# A nanobody against a DUF4440 domain-containing protein

The target is a DUF4440 domain-containing protein from a Candidatus Melainabacteria bacterium, possibly a single domain of it, and the binder is a 124-residue nanobody. All structures and binding outcomes here come from scoring predicted complexes, with nothing measured. Numbering runs sequentially along each chain and follows no antibody scheme.

Target sequence: MDTTTVQYEIQVLEDKLVEAELRPDPNFFQTYLDDNAIMVNEGNAAMMKDKVVAAHQPGAGPKFTRVEMFDMQIIDHGTAAVVVCNGEYEMPGKTHKLKFTRTWVKKPEGWRIVSGTVA

Starting design: QVQLQESGGGLVQAGGSLRLSCAASGRTSSIYSVGWFRQAPGKEREFVATVWLAIDYTVYADFVKGRFTLSRDNAKNMVYLQMNSLKPEDTAVYYCGAARFLWFSVTEGFMDYWGQGTQVTVSS

This is the structural model for those sequences.
């Protein structure tokens, strides 16, 4: 199965997202989250763009020594793409695994994340 | 839906110890992290220590490492802050906060629930 143009473009952006989680880099999230993006997890907790960006400021959380995404599936819907993956976050003395979804939508200004989940 | 109540504050001489307690009640199964914050007069609320409950992982602010220890009572969803070697600059109102979202943040803006606070006063 050949990789589609959408899958290639989203993989490039997903690789940048991994680096932005690690550094951390709030500017990635400021740029690539849609202004109305919503992140949801268990219990209907929701986090809008401003809180996501703030949570990625230097010092806003533990220092990660490694961030990896694996088992990634990028489902091409043309002007949208759905990403499903596992993530592994290493911090001093602990490694934690998470599961993610992210929905990307192609806007006039480029691809933007409009929704995601973490578990 | 979740209520937090701090206790254990008071007046103590420099070098002394206090143990703060944070009792959570209500729908406590929706909480992923509990943190301690403090606010001195004229200053912003600042991070002290946070535990992520599911993974039993604790992070401390740089200024309190070695003097304060966060612990838990598994039976009651109680979180404690043992404060040793207290200094006058530790004088503040101490708050516990709890977050519903599964993410690793120590910022006050991340917390969804707050207690009323407990005063800690350290005299020289």
């Amino acid at each position: 199965m050949d990789t589609t143009t959408v899958q290639y473009e989203i993989q490039v952006l997903e690789d940048k997202l991994v680096e932005a989680e690690l550094r951390p880099d709030p500017n990635f999230f400021q740029t690539y989250l849609d202004d109305n993006a919503i992140m949801v997890n268990e219990g209907n907790a929701a986090m809008m763009k401003d809180k996501v960006v703030a949570a990625h400021q230097p010092g806003a959380g533990p220092k990660f020594t490694r961030v990896e995404m694996f088992d990634m599936q990028i489902i091409d819907h043309g002007t949208a793409a759905v990403v499903v993956c596992n993530g592994e976050y290493e911090m001093p003395g602990k490694t934690h695994k998470l599961k993610f979804t992210r929905t990307w939508v192609k806007k006039p200004e480029g691809w933007r994340i409009v929704s995601g989940t973490v578990a | 839906q979740v209520q937090l109540q701090e206790s254990g504050g008071g007046l103590v001489q420099a070098g002394g110890s206090l143990r703060l307690s944070c009792a959570a009640s209500g729908r406590t199964s929706s909480i992923y992290s509990v943190g301690w914050f403090r606010q001195a007069p004229g200053k912003e609320r600042e991070f002290v220590a946070t535990v992520w409950l599911a993974i039993d992982y604790t992070v401390y602010a740089d200024f309190v490492k070695g003097r304060f220890t966060l612990s838990r009572d598994n039976a009651k969803n109680m979180v404690y802050l043992q404060m040793n070697s207290l200094k006058p600059e530790d004088t503040a109102v101490y708050y516990c906060g709890a977050a519903r979202f599964l993410w690793f943040s120590v910022t006050e803006g991340f917390m969804d629930y707050w207690g009323q606070g407990t005063q800690v006063t350290v005299s020289s």

The starting design sits mainly on its CDR3. Binder F101 lies on target A45, A46 and M47, while L102, W103 and F104 cover a largely hydrophobic surface that includes target F64, Y89, M91, L98 and F100. Binder residues 105 to 107 follow the target loop at A60 and G61, and F110 touches target M47. CDR2 meets target P62 and the stretch from M91 to H96, and Y32 in CDR1 hydrogen-bonds to target E42.

Each mutant is built on, and compared with, the best design so far, called the incumbent.

## A54→K

Binder A54, in CDR2, has no lasting contact with the target. The mutant scores above the starting design and becomes the incumbent. The lysine finds no steady partner either, and the binder loses Y32's hydrogen bond to target E42 and L102's contact with target V118. The contacts do not explain the gain.

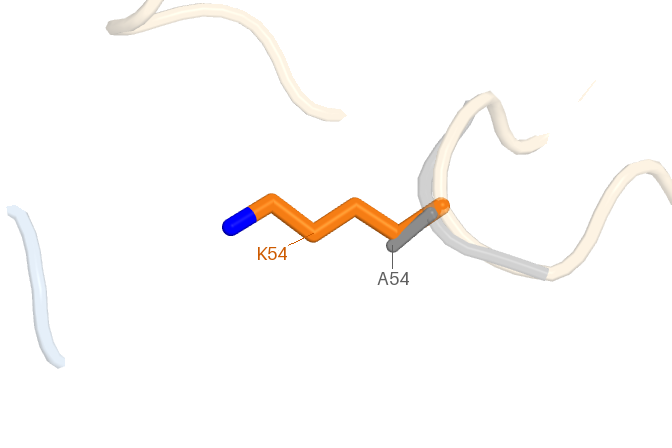
Binder A54→K, with no target residue near enough to draw; close-ups show the old side chain in gray, the new in orange and target residues in blue. Dashes in these pictures mark polar contacts in a single prediction; the text counts only contacts that most of the models share.

## Y32→F + L102→F

Binder Y32 now only grazes target N41, E42 and G43, while L102 rests on target L98 and A119. This pair scores above the incumbent, and both substitutions are kept. F32 stays peripheral, whereas F102 lies against target H96 and L98. A flat ring may cover that strand better than leucine does, though the two effects cannot be separated.

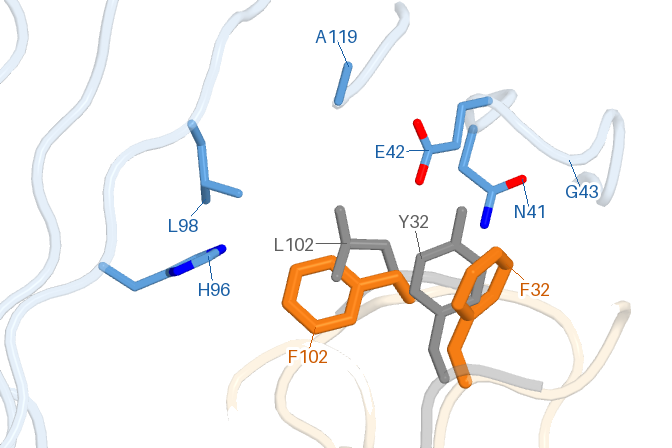
Binder Y32→F + L102→F, with target N41, E42, G43, H96, L98 and A119.

## Y57→R + F101→L

Binder Y57 lies against target M91 and K94 and hydrogen-bonds to the backbone of P92. Binder F101 spreads over target M39, V40, N41, A45, A46, M47 and V118. The mutant scores far below the incumbent and is dropped. It has no reliable pose, so new contacts cannot be read. Arginine may be repelled by target K94, and leucine may fit the broad patch less well than phenylalanine.

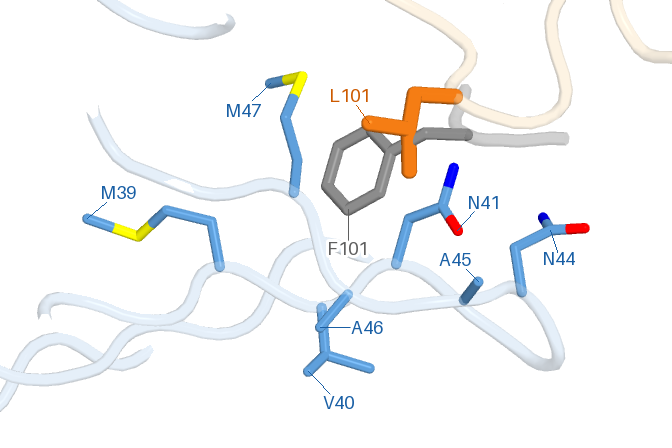
Binder F101→L, with target M39, V40, N41 and N44 to M47.

## S105→M + T107→S

Binder S105 hydrogen-bonds to the backbone of target A60, and T107 leans on the same alanine. The result is a score far below the incumbent's, and neither is kept. The model cannot place this mutant with confidence. Methionine adds bulk and gives up a hydroxyl, while serine removes a methyl group, and either could spoil the fit to this loop.

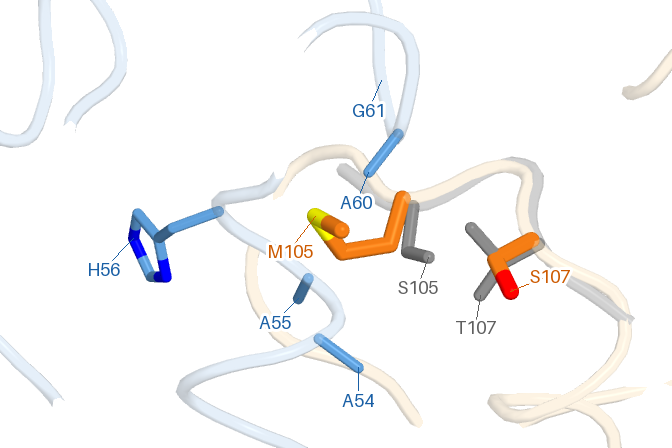
Binder S105→M + T107→S overlaid on the earlier pose, with target A54, A55, H56, A60 and G61.

## V106→T

Binder V106 shares a backbone-to-backbone hydrogen bond with target A60 and rests on A60 and G61. The mutant scores about level with the incumbent, which stays. Threonine keeps that bond and adds hydrogen bonds to the backbone of both residues, while binder F110 picks up target K51 and A55. The new polar bonds may only repay the cost of taking a hydroxyl out of water.

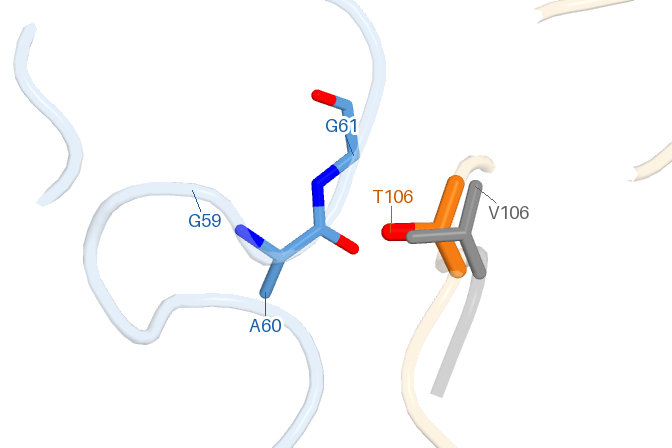
Binder V106→T, with target G59, A60 and G61.

## R100→I + V106→T

Binder R100 hydrogen-bonds to target N41 through its backbone, and V106 sits on target A60 and G61 as before. Together the substitutions score above the incumbent and are carried forward. I100 only brushes target N44 and A45, T106 again bonds to the backbone of A60, and binder W52 eases off target P62.

Since threonine alone makes little difference, isoleucine probably supplies the gain, alone or in concert with it. Its sparse contacts do not show how, although a β-branched residue might steady the base of CDR3.

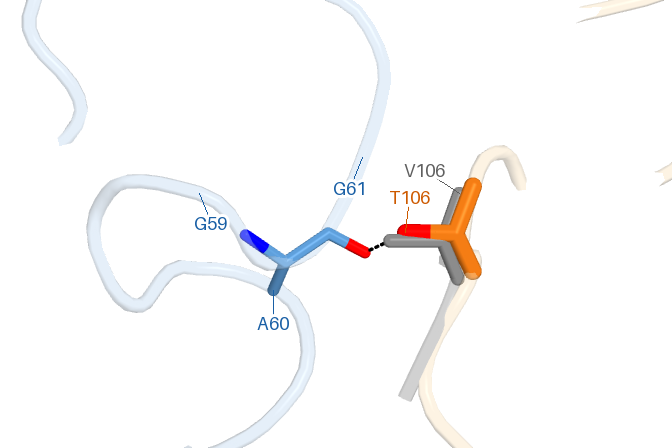
Binder V106→T, with target G59, A60 and G61.

## F110→W

Binder F110 touches only target M47. With tryptophan the design scores above the incumbent and replaces it. W110 lies across target M39 and M48 and the helix bearing K51, V52 and A55. The larger ring system probably fills a hydrophobic surface that phenylalanine leaves mostly uncovered.

Its neighbors adjust too. Binder I100 gains a backbone bond to target N41 and contact with N44, and F101 trades target M47 and V118 for M48.

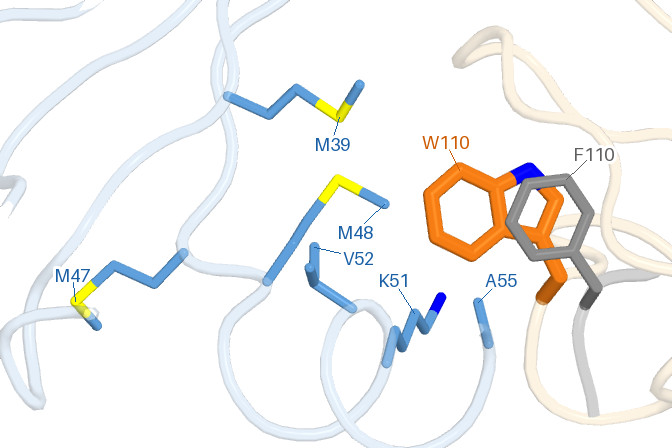
Binder F110→W, with target M39, M47, M48, K51, V52 and A55.

## S105→R

In the new incumbent, binder S105 makes only glancing contact with target A55 and A60. Arginine scores far below it and is discarded. R105 does reach target A55, Q57 and A60, bonding to the backbone of Q57, but binder I100 shifts its backbone bond from target N41 to N44 and F101 loses target M39. A long side chain here may push CDR3 out of place, which would also fit the methionine mutant.

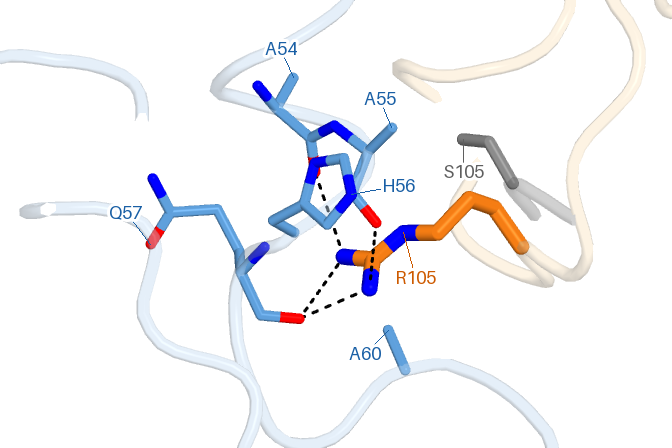
Binder S105→R, with target A54, A55, H56, Q57 and A60.

## W52→V

Binder W52, in CDR2, just skims target P62. The mutant falls far below the incumbent, so tryptophan stays. No dependable pose emerges, and such a light contact hardly accounts for the drop. The tryptophan may instead support the binder's own loops.

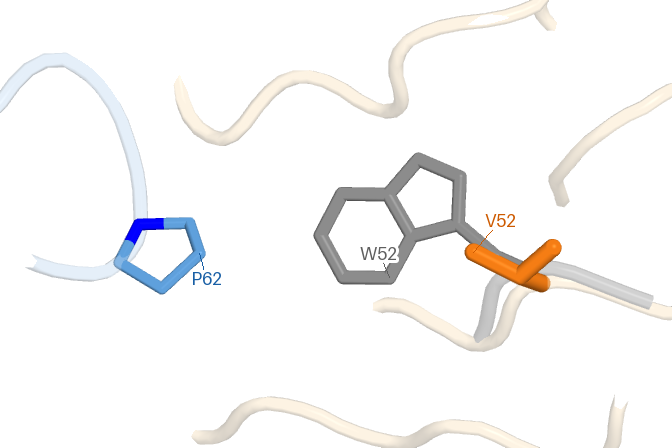
Binder W52→V overlaid on the earlier pose, with target P62.

## D56→S + F104→Y

Binder D56 is at the edge of contact with target K94, while F104 nestles among target P62, F64, M91 and H96. This mutant scores far below the incumbent and is set aside. Its placement is uncertain. Tyrosine could force a hydroxyl into a snug, mostly nonpolar pocket, but losing the negative charge near target K94 could also matter.

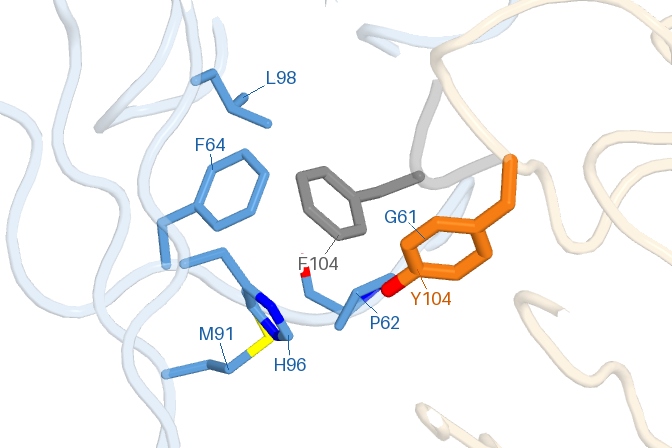
Binder F104→Y overlaid on the earlier pose, with target G61, P62, F64, M91, H96 and L98.

## S30→A

Binder S30, in CDR1, lightly touches target N44. The score is essentially unchanged, and the incumbent stands. Alanine makes no steady contact, suggesting that the serine hydroxyl contributes little.

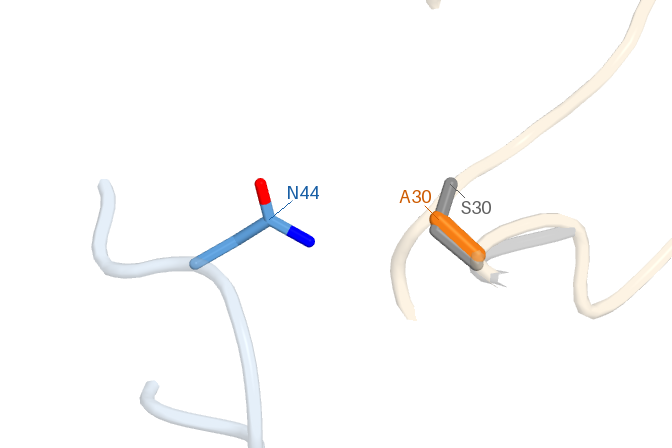
Binder S30→A, with target N44.

## F101→N + F102→Y

Binder F101 covers target M39, N41, N44, A45, A46 and M48, and F102 rests on target L98 and V118. The pair scores far below the incumbent and goes no further. N101 retains only faint contacts. Y102 keeps the old packing and adds hydrogen bonds to target N41 and H96, and binder K54 forms a salt bridge with target E42. Meanwhile binder I100 loses target N41 and N44, and W110 loses target M48.

The new polar bonds probably cannot replace the surface buried by the ring at 101, though neither substitution is tested alone.

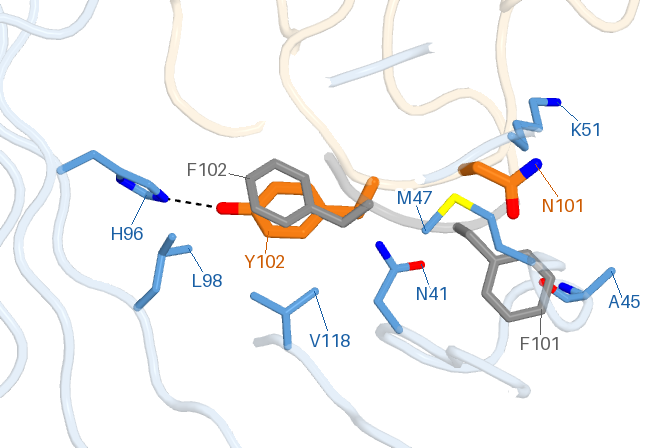
Binder F101→N + F102→Y, with target N41, A45, M47, K51, H96, L98 and V118.

## G109→F + W110→Y

Binder G109 grazes target K51, and W110 spans target M39, M48, K51, V52 and A55. The mutant scores below the incumbent and is not kept. F109 meets target D50, K51 and A54, but Y110 no longer reaches target M39 or V52. The smaller ring likely gives up useful burial, and replacing glycine may also strain the loop.

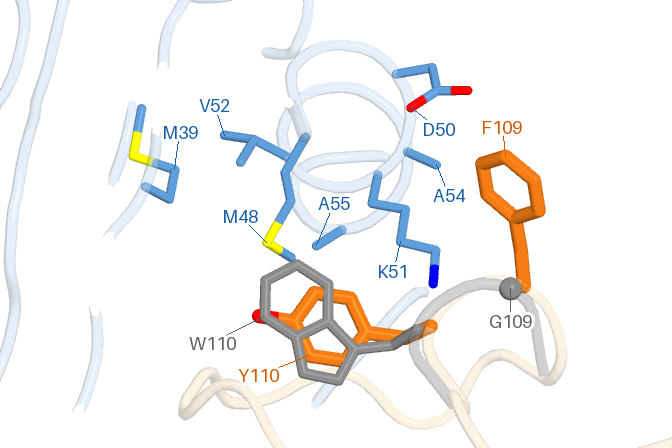
Binder G109→F + W110→Y, with target M39, M48, D50, K51, V52, A54 and A55.

## R27→H

Binder R27, in CDR1, brushes target G43 and N44. Histidine scores on a par with the incumbent, so arginine remains. H27 has no lasting contact, while binder I55 regains target K94 and W103 regains target L98. This edge of CDR1 appears to matter little.

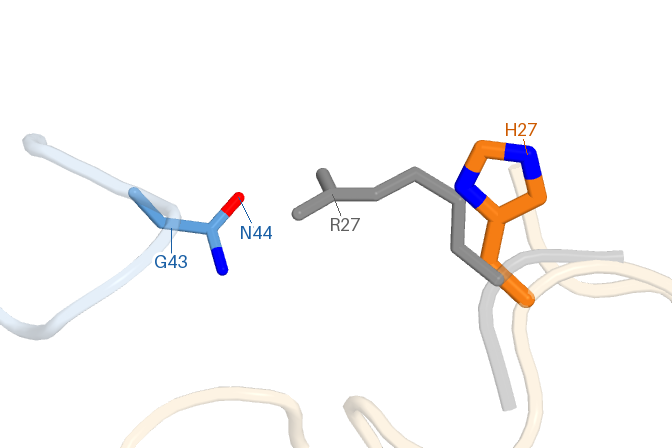
Binder R27→H, with target G43 and N44.

## F101→W + W110→F

Binder F101 and W110 cover adjoining patches that share target M39 and M48. Swapping the rings scores below the incumbent, which is retained. W101 bonds to the backbone of target M39 and lies on M39, V40, N41, M47 and V118, while F110 falls back to target M47 alone. Binder F102 also loses target L98. Phenylalanine at 110 has already scored below tryptophan, so that reversal could explain the loss, with the larger ring at 101 failing to compensate.

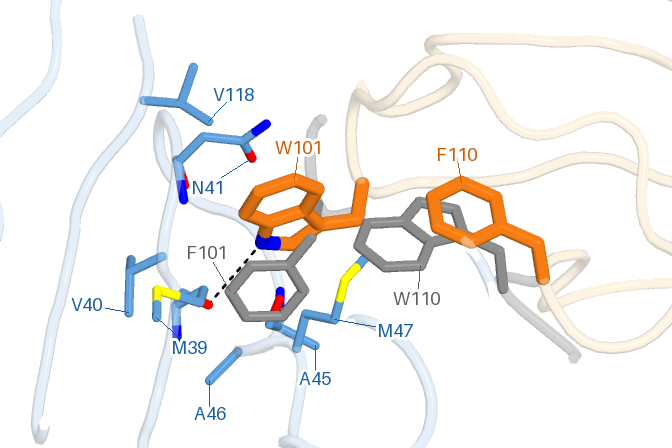
Binder F101→W + W110→F, with target M39, V40, N41, A45, A46, M47 and V118.

## I100→T + F104→L

Binder I100 bonds to target N41 through its backbone and rests on N44, while F104 fills the pocket of target P62, F64, M91 and H96. The mutant lands far below the incumbent and is dropped. T100 keeps the backbone bond but loses N44, and L104 holds on to P62 alone. An underfilled pocket is the likelier cause, although threonine may share responsibility.

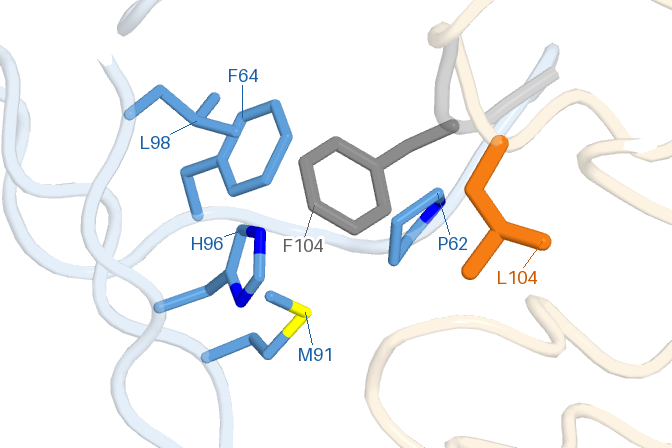
Binder F104→L, with target P62, F64, M91, H96 and L98.

## The resulting design

The best design carries Y32→F + A54→K + R100→I + L102→F + V106→T + F110→W. It scores far above the starting design, and its interface is predicted with confidence.

Final sequence: QVQLQESGGGLVQAGGSLRLSCAASGRTSSIFSVGWFRQAPGKEREFVATVWLKIDYTVYADFVKGRFTLSRDNAKNMVYLQMNSLKPEDTAVYYCGAAIFFWFSTTEGWMDYWGQGTQVTVSS

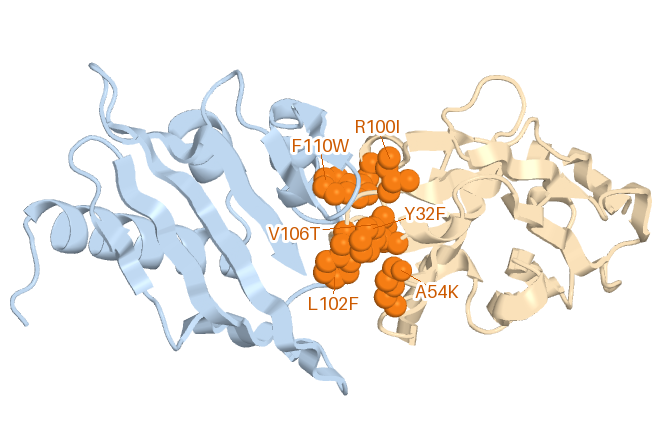
The final complex, with the target in pale blue, the binder in pale orange and side chains that differ from the start as orange spheres.

## What this target wants

The predictions favor an aromatic CDR3 with each ring matched to its patch. The clearest case is tryptophan at binder 110, covering target M39, M48 and the helix from K51 to A55. Phenylalanine is favored at 101 over the target's M39 to M48 stretch, at 102 on target L98 and V118, and at 104 among target P62, F64, M91 and H96, although all that evidence comes from paired substitutions. Binder W103, never varied, lies against target E21, H56, F64, Y89 and F100.

Around this core, the models favor isoleucine at binder 100 and small residues at 105 to 107 along target A60 and G61, with valine or threonine serving at 106. In CDR2, W52 is worth keeping despite its light contact, Y57 covers target P62, M91, K94 and H96, and K54 helps for unclear reasons. Binder D112, also untested, forms a salt bridge with target K51, while binder positions 27 and 30 tolerate the substitutions tried.

The predictions argue against long side chains at binder 105, smaller rings at 110, and smaller or more polar residues at 101 and 104. Extra hydrogen bonds alone are no sign of stronger predicted binding, especially when they come at the expense of aromatic packing.